# Side-chain recognition between a minibinder and RNA 2',3'-cyclic phosphodiesterase

The target was the RNA 2',3'-cyclic phosphodiesterase of *Fodinibius*.

Target sequence: MRLFIALPISESIKTQLAELKQPMDGVHWQSPDQMHLTLKFLGETKESPAQQLTDYLTNIEHPVLSLTINKLGTFPQSKKPRVLWAGIKKNDSLTTLHEKIEQLCTSLGFDPENRSFIPHITLARMKDVSKEDIAPFINQHEQFHISDILVDQFVLYESRLGSDGAIHHQLQNIKLEKH

Its site spanned strands and loops, mixing basic residues (Arg2, Lys80, Arg82, Arg115, Arg125) with nonpolar ones (Phe4, Phe41, Val83, Leu161). The binder was a three-helix protein of 66 residues.

Starting binder: MVTEKDLIDILDEFEEEHGVDFDEMDDVEVYEKVYLKLKDKNPTYEELKEAATAYMKKIVEWYKQQ

A model of the two together, with the target as the first chain:
């Protein structure tokens, strides 16, 4: 099973993100169904560790999140970007949730993540697009932001291959606490 | 002396050579399972490329088995 843990994005937010879509050579826009905020990539996972993870994820308690999308960017930021994304404004509660999930996964024997946590929502994949080619689009949307994004759950997803690319299947939803 | 840019060049070369189009999850998997585990052992570019290519072939086999 190929697994990841993410925040789902509401249909209203997906509609606003989809309004950014613009035909550009080498830019392959994500469908709304593919949009999410990844908290941890787990990758190829055997059935027993996957079942153990589903059993223990319900033990995570965390308050509802309020997020802001406040910029566009690329990974990498070098001359050969591969991913165009919408960035999440620094949020300590989101960072804490990420850390709780990381600690649980590590305690269950999953590999620790050594990358910095840079919360984002992937908008498009890019092939043969230079930094110079995408920079005008990013600058055009310098003021792009969406405030007060409420997130009340996180989800364990399985990535499966469908006829038109990856399909993300929800294995488990974990509710966040209203306080 | 290998860098994240070296890995990106290896990903791009593999995709062109094998006619595949990796998504972000595929990129992250190669980064975490190969680059991050190997970089501190001071590999050459060719050592990184050999390890990453072997891993990327496993991802391609996974796609063929679906």
């Amino acid at each position: 099973m190929r697994l990841f843990i993410a925040l789902p994005i509401s249909e209203s937010i997906k509609t606003q993100l989809a309004e950014l879509k613009q035909p550009m050579d080498g830019v392959h826009w994500q469908s709304p169904d593919q949009m999410h905020l990844t908290l941890k990539f787990l990758g190829e996972t055997k059935e027993s560790p996957a079942q153990q993870l589903t059993d223990y994820l319900t033990n995570i308690e965390h308050p509802v999140l309020s997020l802001t999308i406040n910029k566009l960017g690329t990974f990498p930021q070098s001359k050969k970007p591969r991913v165009l994304w919408a960035g999440i404004k620094k949020n300590d509660s989101l960072t804490t949730l990420h850390e709780k999930i990381e600690q649980l996964c590590t305690s269950l024997g999953f590999d620790p993540e050594n990358r910095s946590f840079i919360p984002h929502i992937t908008l498009a994949r890019m092939k043969d697009v230079s930094k110079e080619d995408i920079a005008p689009f990013i600058n055009q949307h310098e003021q792009f932001h969406i405030s007060d994004i409420l997130v009340d759950q996180f989800v364990l997803y399985e990535s499966r291959l469908g006829s038109d690319g990856a399909i993300h299947h929800q294995l488990q939803n974990i509710k966040l606490e209203k306080h | 002396m290998v860098t994240e840019k070296d890995l990106i060049d290896i990903l791009d070369e593999f995709e062109e050579e094998h006619g595949v189009d990796f998504d972000e999850m595929d990129d992250v998997e190669v980064y975490e399972k190969v680059y991050l585990k190997l970089k501190d052992k001071n590999p050459t570019y060719e050592e990184l490329k050999e390890a990453a290519t072997a891993y990327m072939k496993k991802i391609v086999e996974w796609y063929k088995q679906q």

All structures and binding outcomes were predicted computationally rather than measured.

## Round 1: L11F and D26S

Binder Leu11 grazed target Arg82, and Asp26 formed a salt bridge with target Arg2. The double replacement scored far below the starting design. It could not be placed reliably, perhaps owing to the lost charge, the added bulk or both.

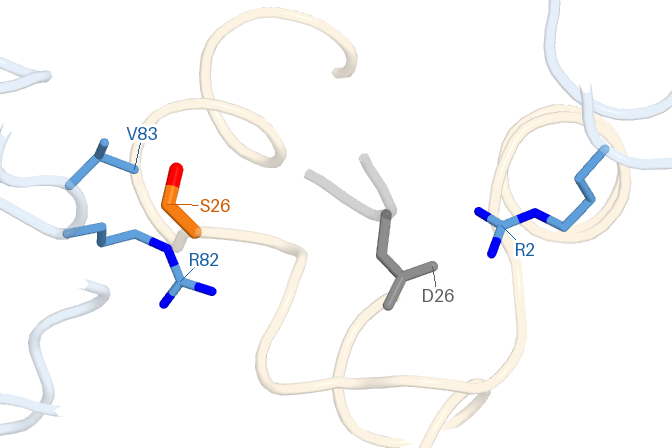
D26S overlaid on the earlier pose near target Arg2, Arg82 and Val83, with the old side chain gray, the new orange and target residues blue. Dashes in these pictures mark polar contacts in a single prediction; only those that persist from model to model count as bonds in the text.

## Round 2: D9G and E24Q

Binder Asp9 paired with target Lys80, while Glu24 touched target Val83 and hydrogen-bonded to His120 and Thr122. Replacing both brought a predicted loss and an uncertain pose. Removing two acids may have reduced attraction to the basic site, and glycine may have loosened helix 1.

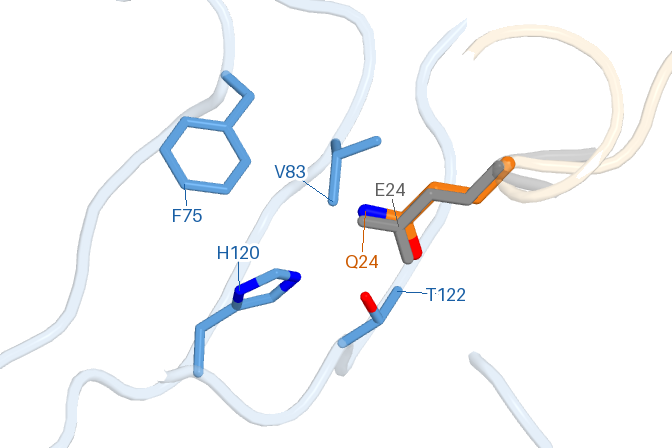
E24Q overlaid on the earlier pose beside target Val83, His120 and Thr122.

## Round 3: Y63R

Tyr63, in binder helix 3, rested against target Leu161. The variant scored above the start and became the running best. Arg63 kept that contact but approached the like-charged target Arg2, while binder Asp23 gained a salt bridge to Arg2. The contacts of Arg63 itself did not explain the gain.

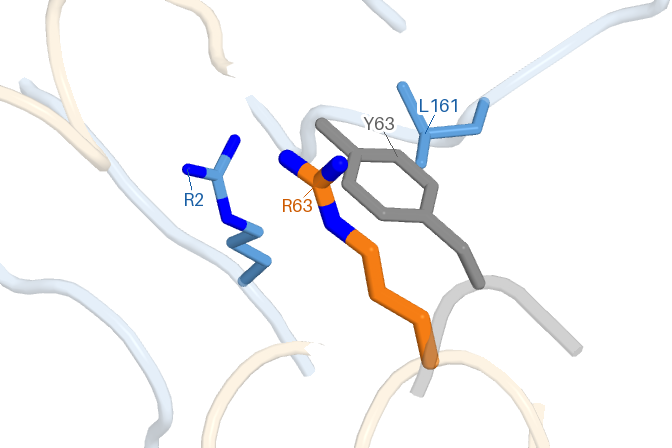
Y63R beside target Arg2 and Leu161.

## Round 4: D21M

In the running best, the loop residue Asp21 paired with target Lys127. Methionine scored about level and was not kept. It lay against target His28, possibly trading a salt bridge for packing of similar worth.

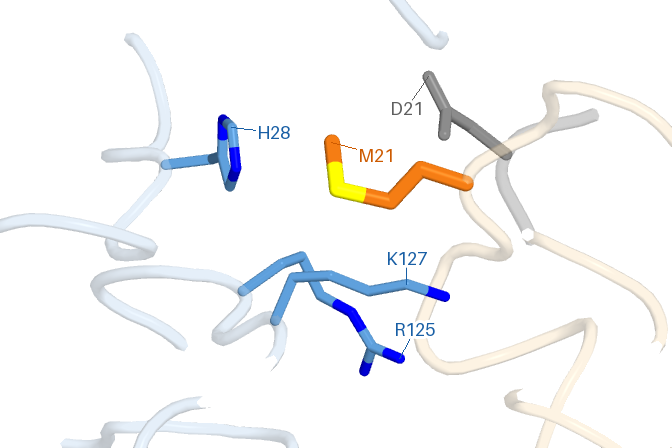
D21M with target His28, Arg125 and Lys127.

## Round 5: F22D and M25R

Binder Phe22 made a backbone hydrogen bond to target Arg125, and Met25, in helix 2, nestled against target Arg2, Phe4 and Phe41. A large predicted loss followed, with no dependable pose. Arginine plausibly suited this aromatic, arginine-flanked patch poorly, although F22D may have contributed.

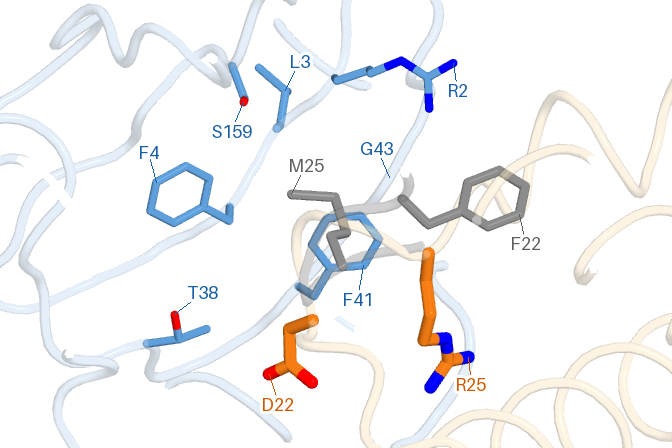
M25R and F22D with target Arg2, Phe4 and Phe41.

## Round 6: D23K

Asp23, in the binder's loop, formed a salt bridge with target Arg2. With its charge reversed, the design scored far below the running best. No reliable complex emerged; repulsion between lysine and the site's arginines was a likely cause.

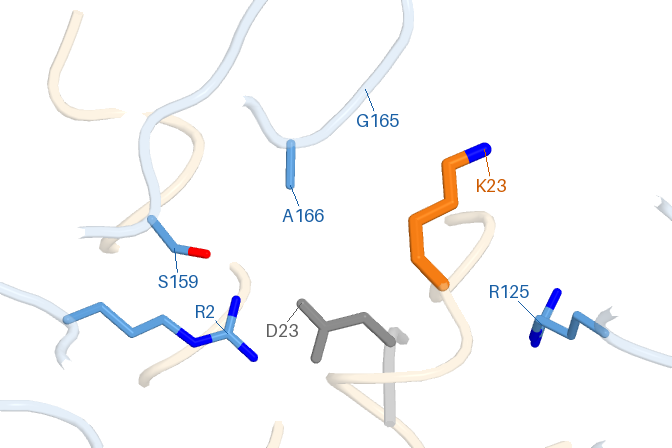
D23K near target Arg2 and Arg125.

## Round 7: V28S

Val28, in binder helix 2, contacted target Phe41 and Arg115. Serine produced a predicted loss. It reached only Phe41, and its small polar side chain probably covered that ring less well than valine's methyl groups had.

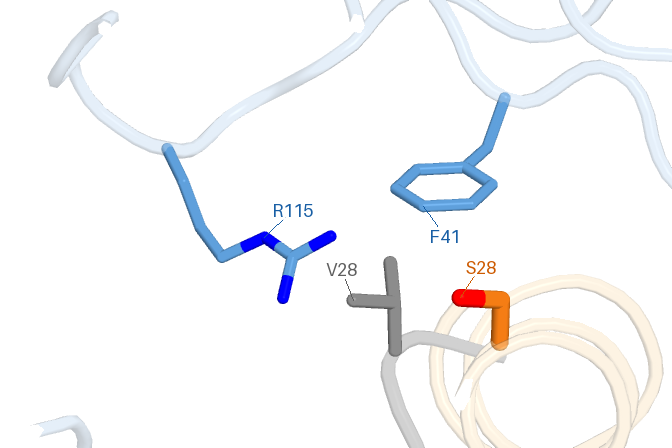
V28S beside target Phe41 and Arg115.

## Round 8: M25V and W62K

Binder Met25 touched target Arg2, Phe4 and Phe41; Trp62 leaned on target Arg2 and Glu44, hydrogen-bonding to the latter. The pair scored far below the running best. Val25 no longer reached Phe4, and Lys62 merely brushed Glu44, so reduced packing at either position could have been responsible.

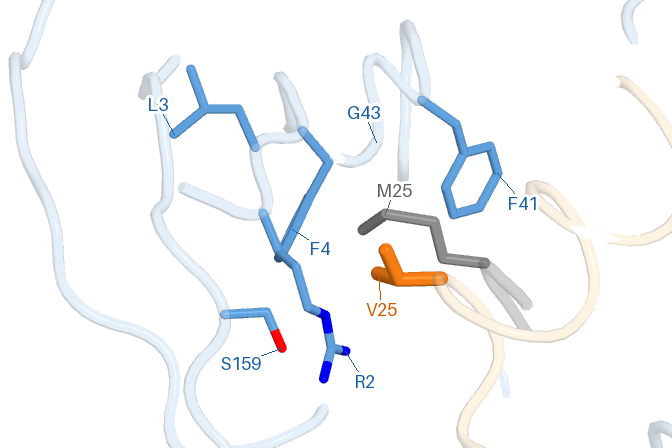
M25V among target Arg2, Phe4 and Phe41.

## Round 9: D23L and D26M

Both binder aspartates formed salt bridges with target Arg2. Exchanging them for nonpolar residues gave a large predicted loss and left the pose unresolved. Neither new side chain could offset the arginine's charge, which probably mattered.

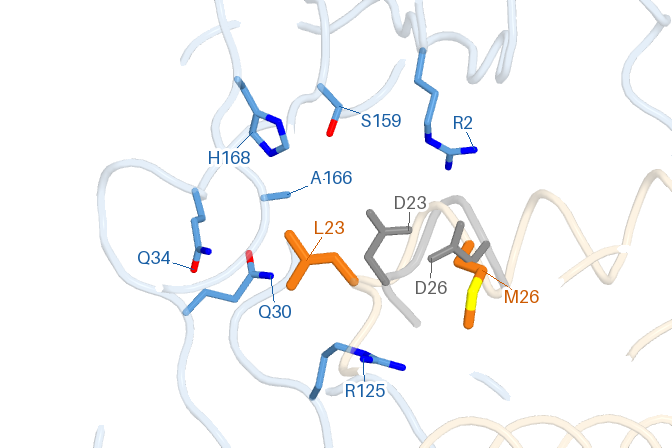
D23L and D26M near target Arg2, Arg125 and Ser159.

## Round 10: D9P

Asp9 reached from binder helix 1 to pair with target Lys80. The proline variant scored far below the running best and had no trustworthy placement. Besides removing the charge, proline lacks a backbone amide hydrogen and may have disrupted the helix.

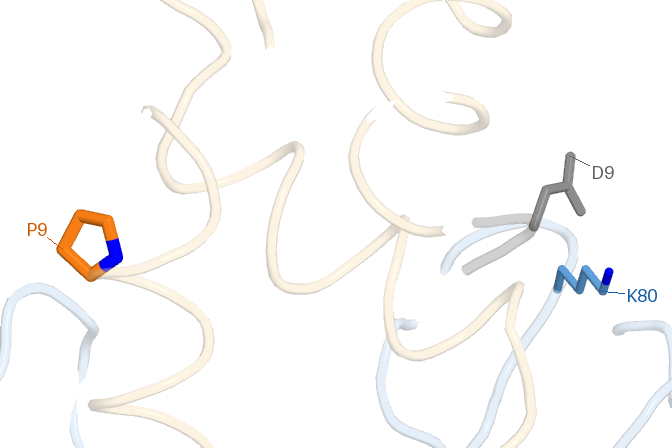
D9P overlaid on the earlier pose beside target Lys80.

## Round 11: I8Y and E32N

Binder Ile8 lay against target Pro76, Lys80 and Arg82. Binder Glu32 paired with target Arg115 and hydrogen-bonded to the backbone of Asn114. The replacements yielded a predicted gain, and both were carried forward.

Tyr8 packed against Pro76 and Arg82, whereas Asn32 only skimmed target Phe41 and Glu113. An aromatic face may have suited proline and arginine, but neither replacement was tested alone.

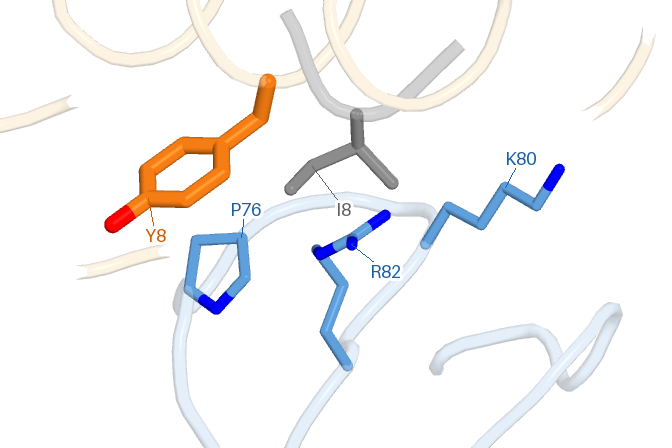
I8Y with target Pro76, Lys80 and Arg82.

## Round 12: Y8M and Y31N

Binder Tyr8 covered target Pro76 and Arg82, and Tyr31 met target Arg115. The predicted loss was large. Met8 and Asn31 made only glancing contact with their respective arginines, suggesting that one or both rings had supplied useful packing.

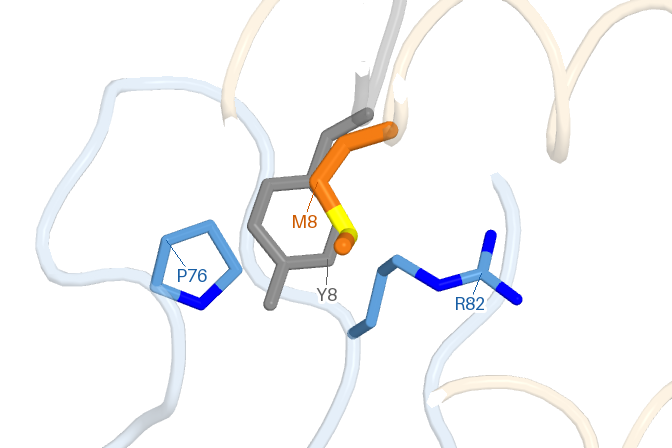
Y8M beside target Pro76 and Arg82.

## Round 13: D21M

Binder Asp21 still paired with target Lys127, now in a design carrying Tyr8 and Asn32. This time methionine scored above the running best and was retained. It contacted target His28, Arg125 and Lys127, against His28 alone in round 4. The altered background may have let the flexible side chain settle more fully.

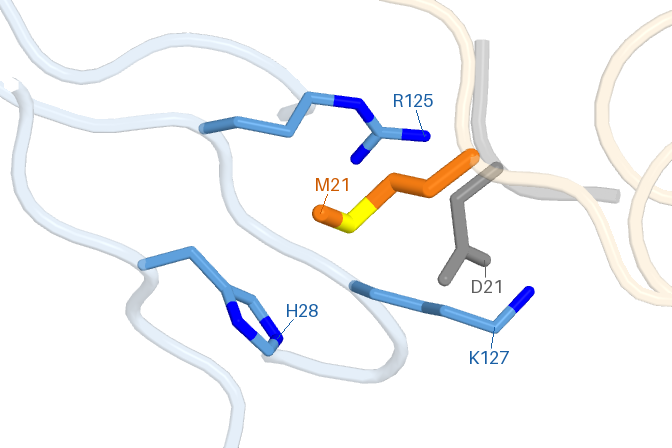
D21M among target His28, Arg125 and Lys127.

## Round 14: L11K and E16F

In binder helix 1, Leu11 now rested on target Arg82, while Glu16 scarcely reached target Lys127. The variant scored far below the running best. Lys11 sat near target Arg82 and Arg125, and Phe16 found no lasting partner. Charge repulsion was a plausible cause, though an exposed phenylalanine may also have been costly.

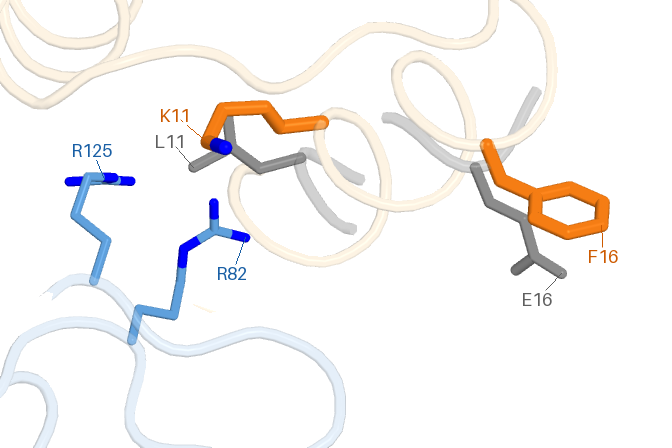
L11K and E16F with target Arg82 and Arg125.

## Round 15: E29M and R63Y

Binder Glu29 paired with target Arg2, touched Gly43 and hydrogen-bonded to the Glu44 backbone; binder Arg63 contacted target Leu161. Together the replacements gave a predicted gain and a new running best.

Met29 spread over target Phe41, Leu42 and Gly43, the restored Tyr63 kept the Leu161 contact, and binder Asp23 regained its bridge to Arg2. Broader nonpolar packing may have helped, but its share could not be separated from that of R63Y.

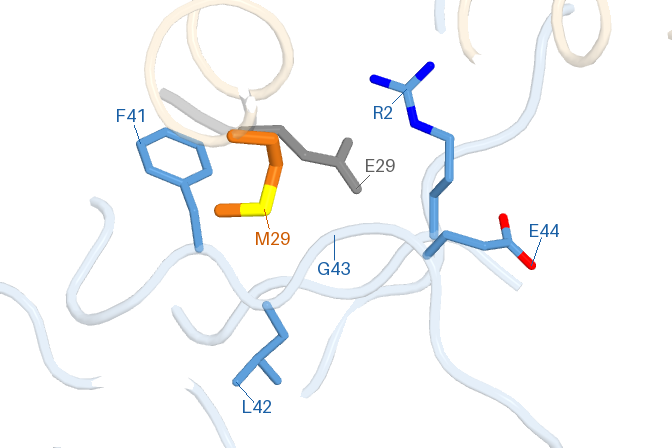
E29M beside target Arg2, Phe41, Leu42, Gly43 and Glu44.

## Round 16: M21G and E24K

Binder Met21 lay on target His28 and Arg125. Binder Glu24 touched target Phe41 and Val83 and hydrogen-bonded to His120 and Thr122. The outcome was a large predicted loss. Gly21 hardly met Arg125, and Lys24 retained only Phe41 and His120. Lost loop packing and a positive charge in a basic site were both credible reasons.

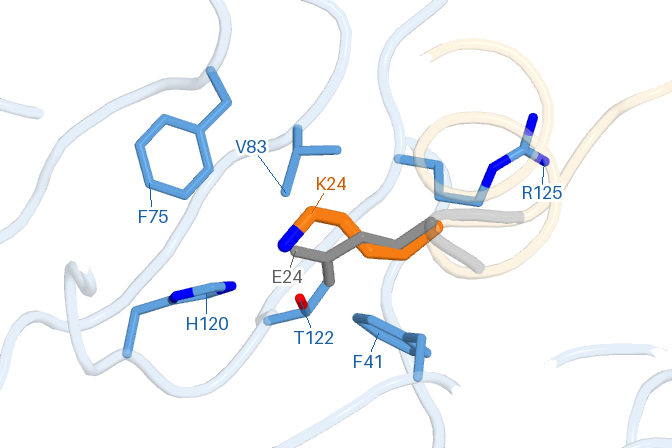
E24K among target Phe41, Val83, His120 and Thr122.

## What the predictions favored

The best design came from round 15 and scored far above the start, differing from it by I8Y, D21M, E29M and E32N.

Final binder: MVTEKDLYDILDEFEEEHGVMFDEMDDVMVYNKVYLKLKDKNPTYEELKEAATAYMKKIVEWYKQQ

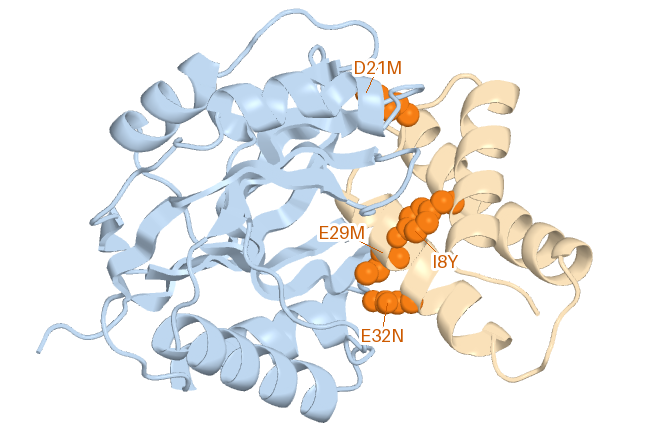
The final complex, with the target pale blue, the binder pale orange and side chains that differ from the start as orange spheres.

The predictions favored a nonpolar center surrounded by acids. Binder Met25, Val28 and Met29 covered target Phe41, while Glu24 hydrogen-bonded to target His120 and Thr122. Binder Asp23 and Asp26 met target Arg2, and binder Asp12, Glu15 and Asp27 met target Arg82. At the margins, the preferred binder set Tyr8 and Tyr31 against target arginines and Met21 against target His28 and Arg125, although the benefit of Met21 depended on the background.

Single replacements argued against lysine at binder position 23, serine at 28 and proline at 9. Paired replacements suggested, less directly, avoiding positive charge at 11, 24 and 25, shorter side chains at 21 and 25, and loss of the acid at 26 or the rings at 8, 22, 31 and 62.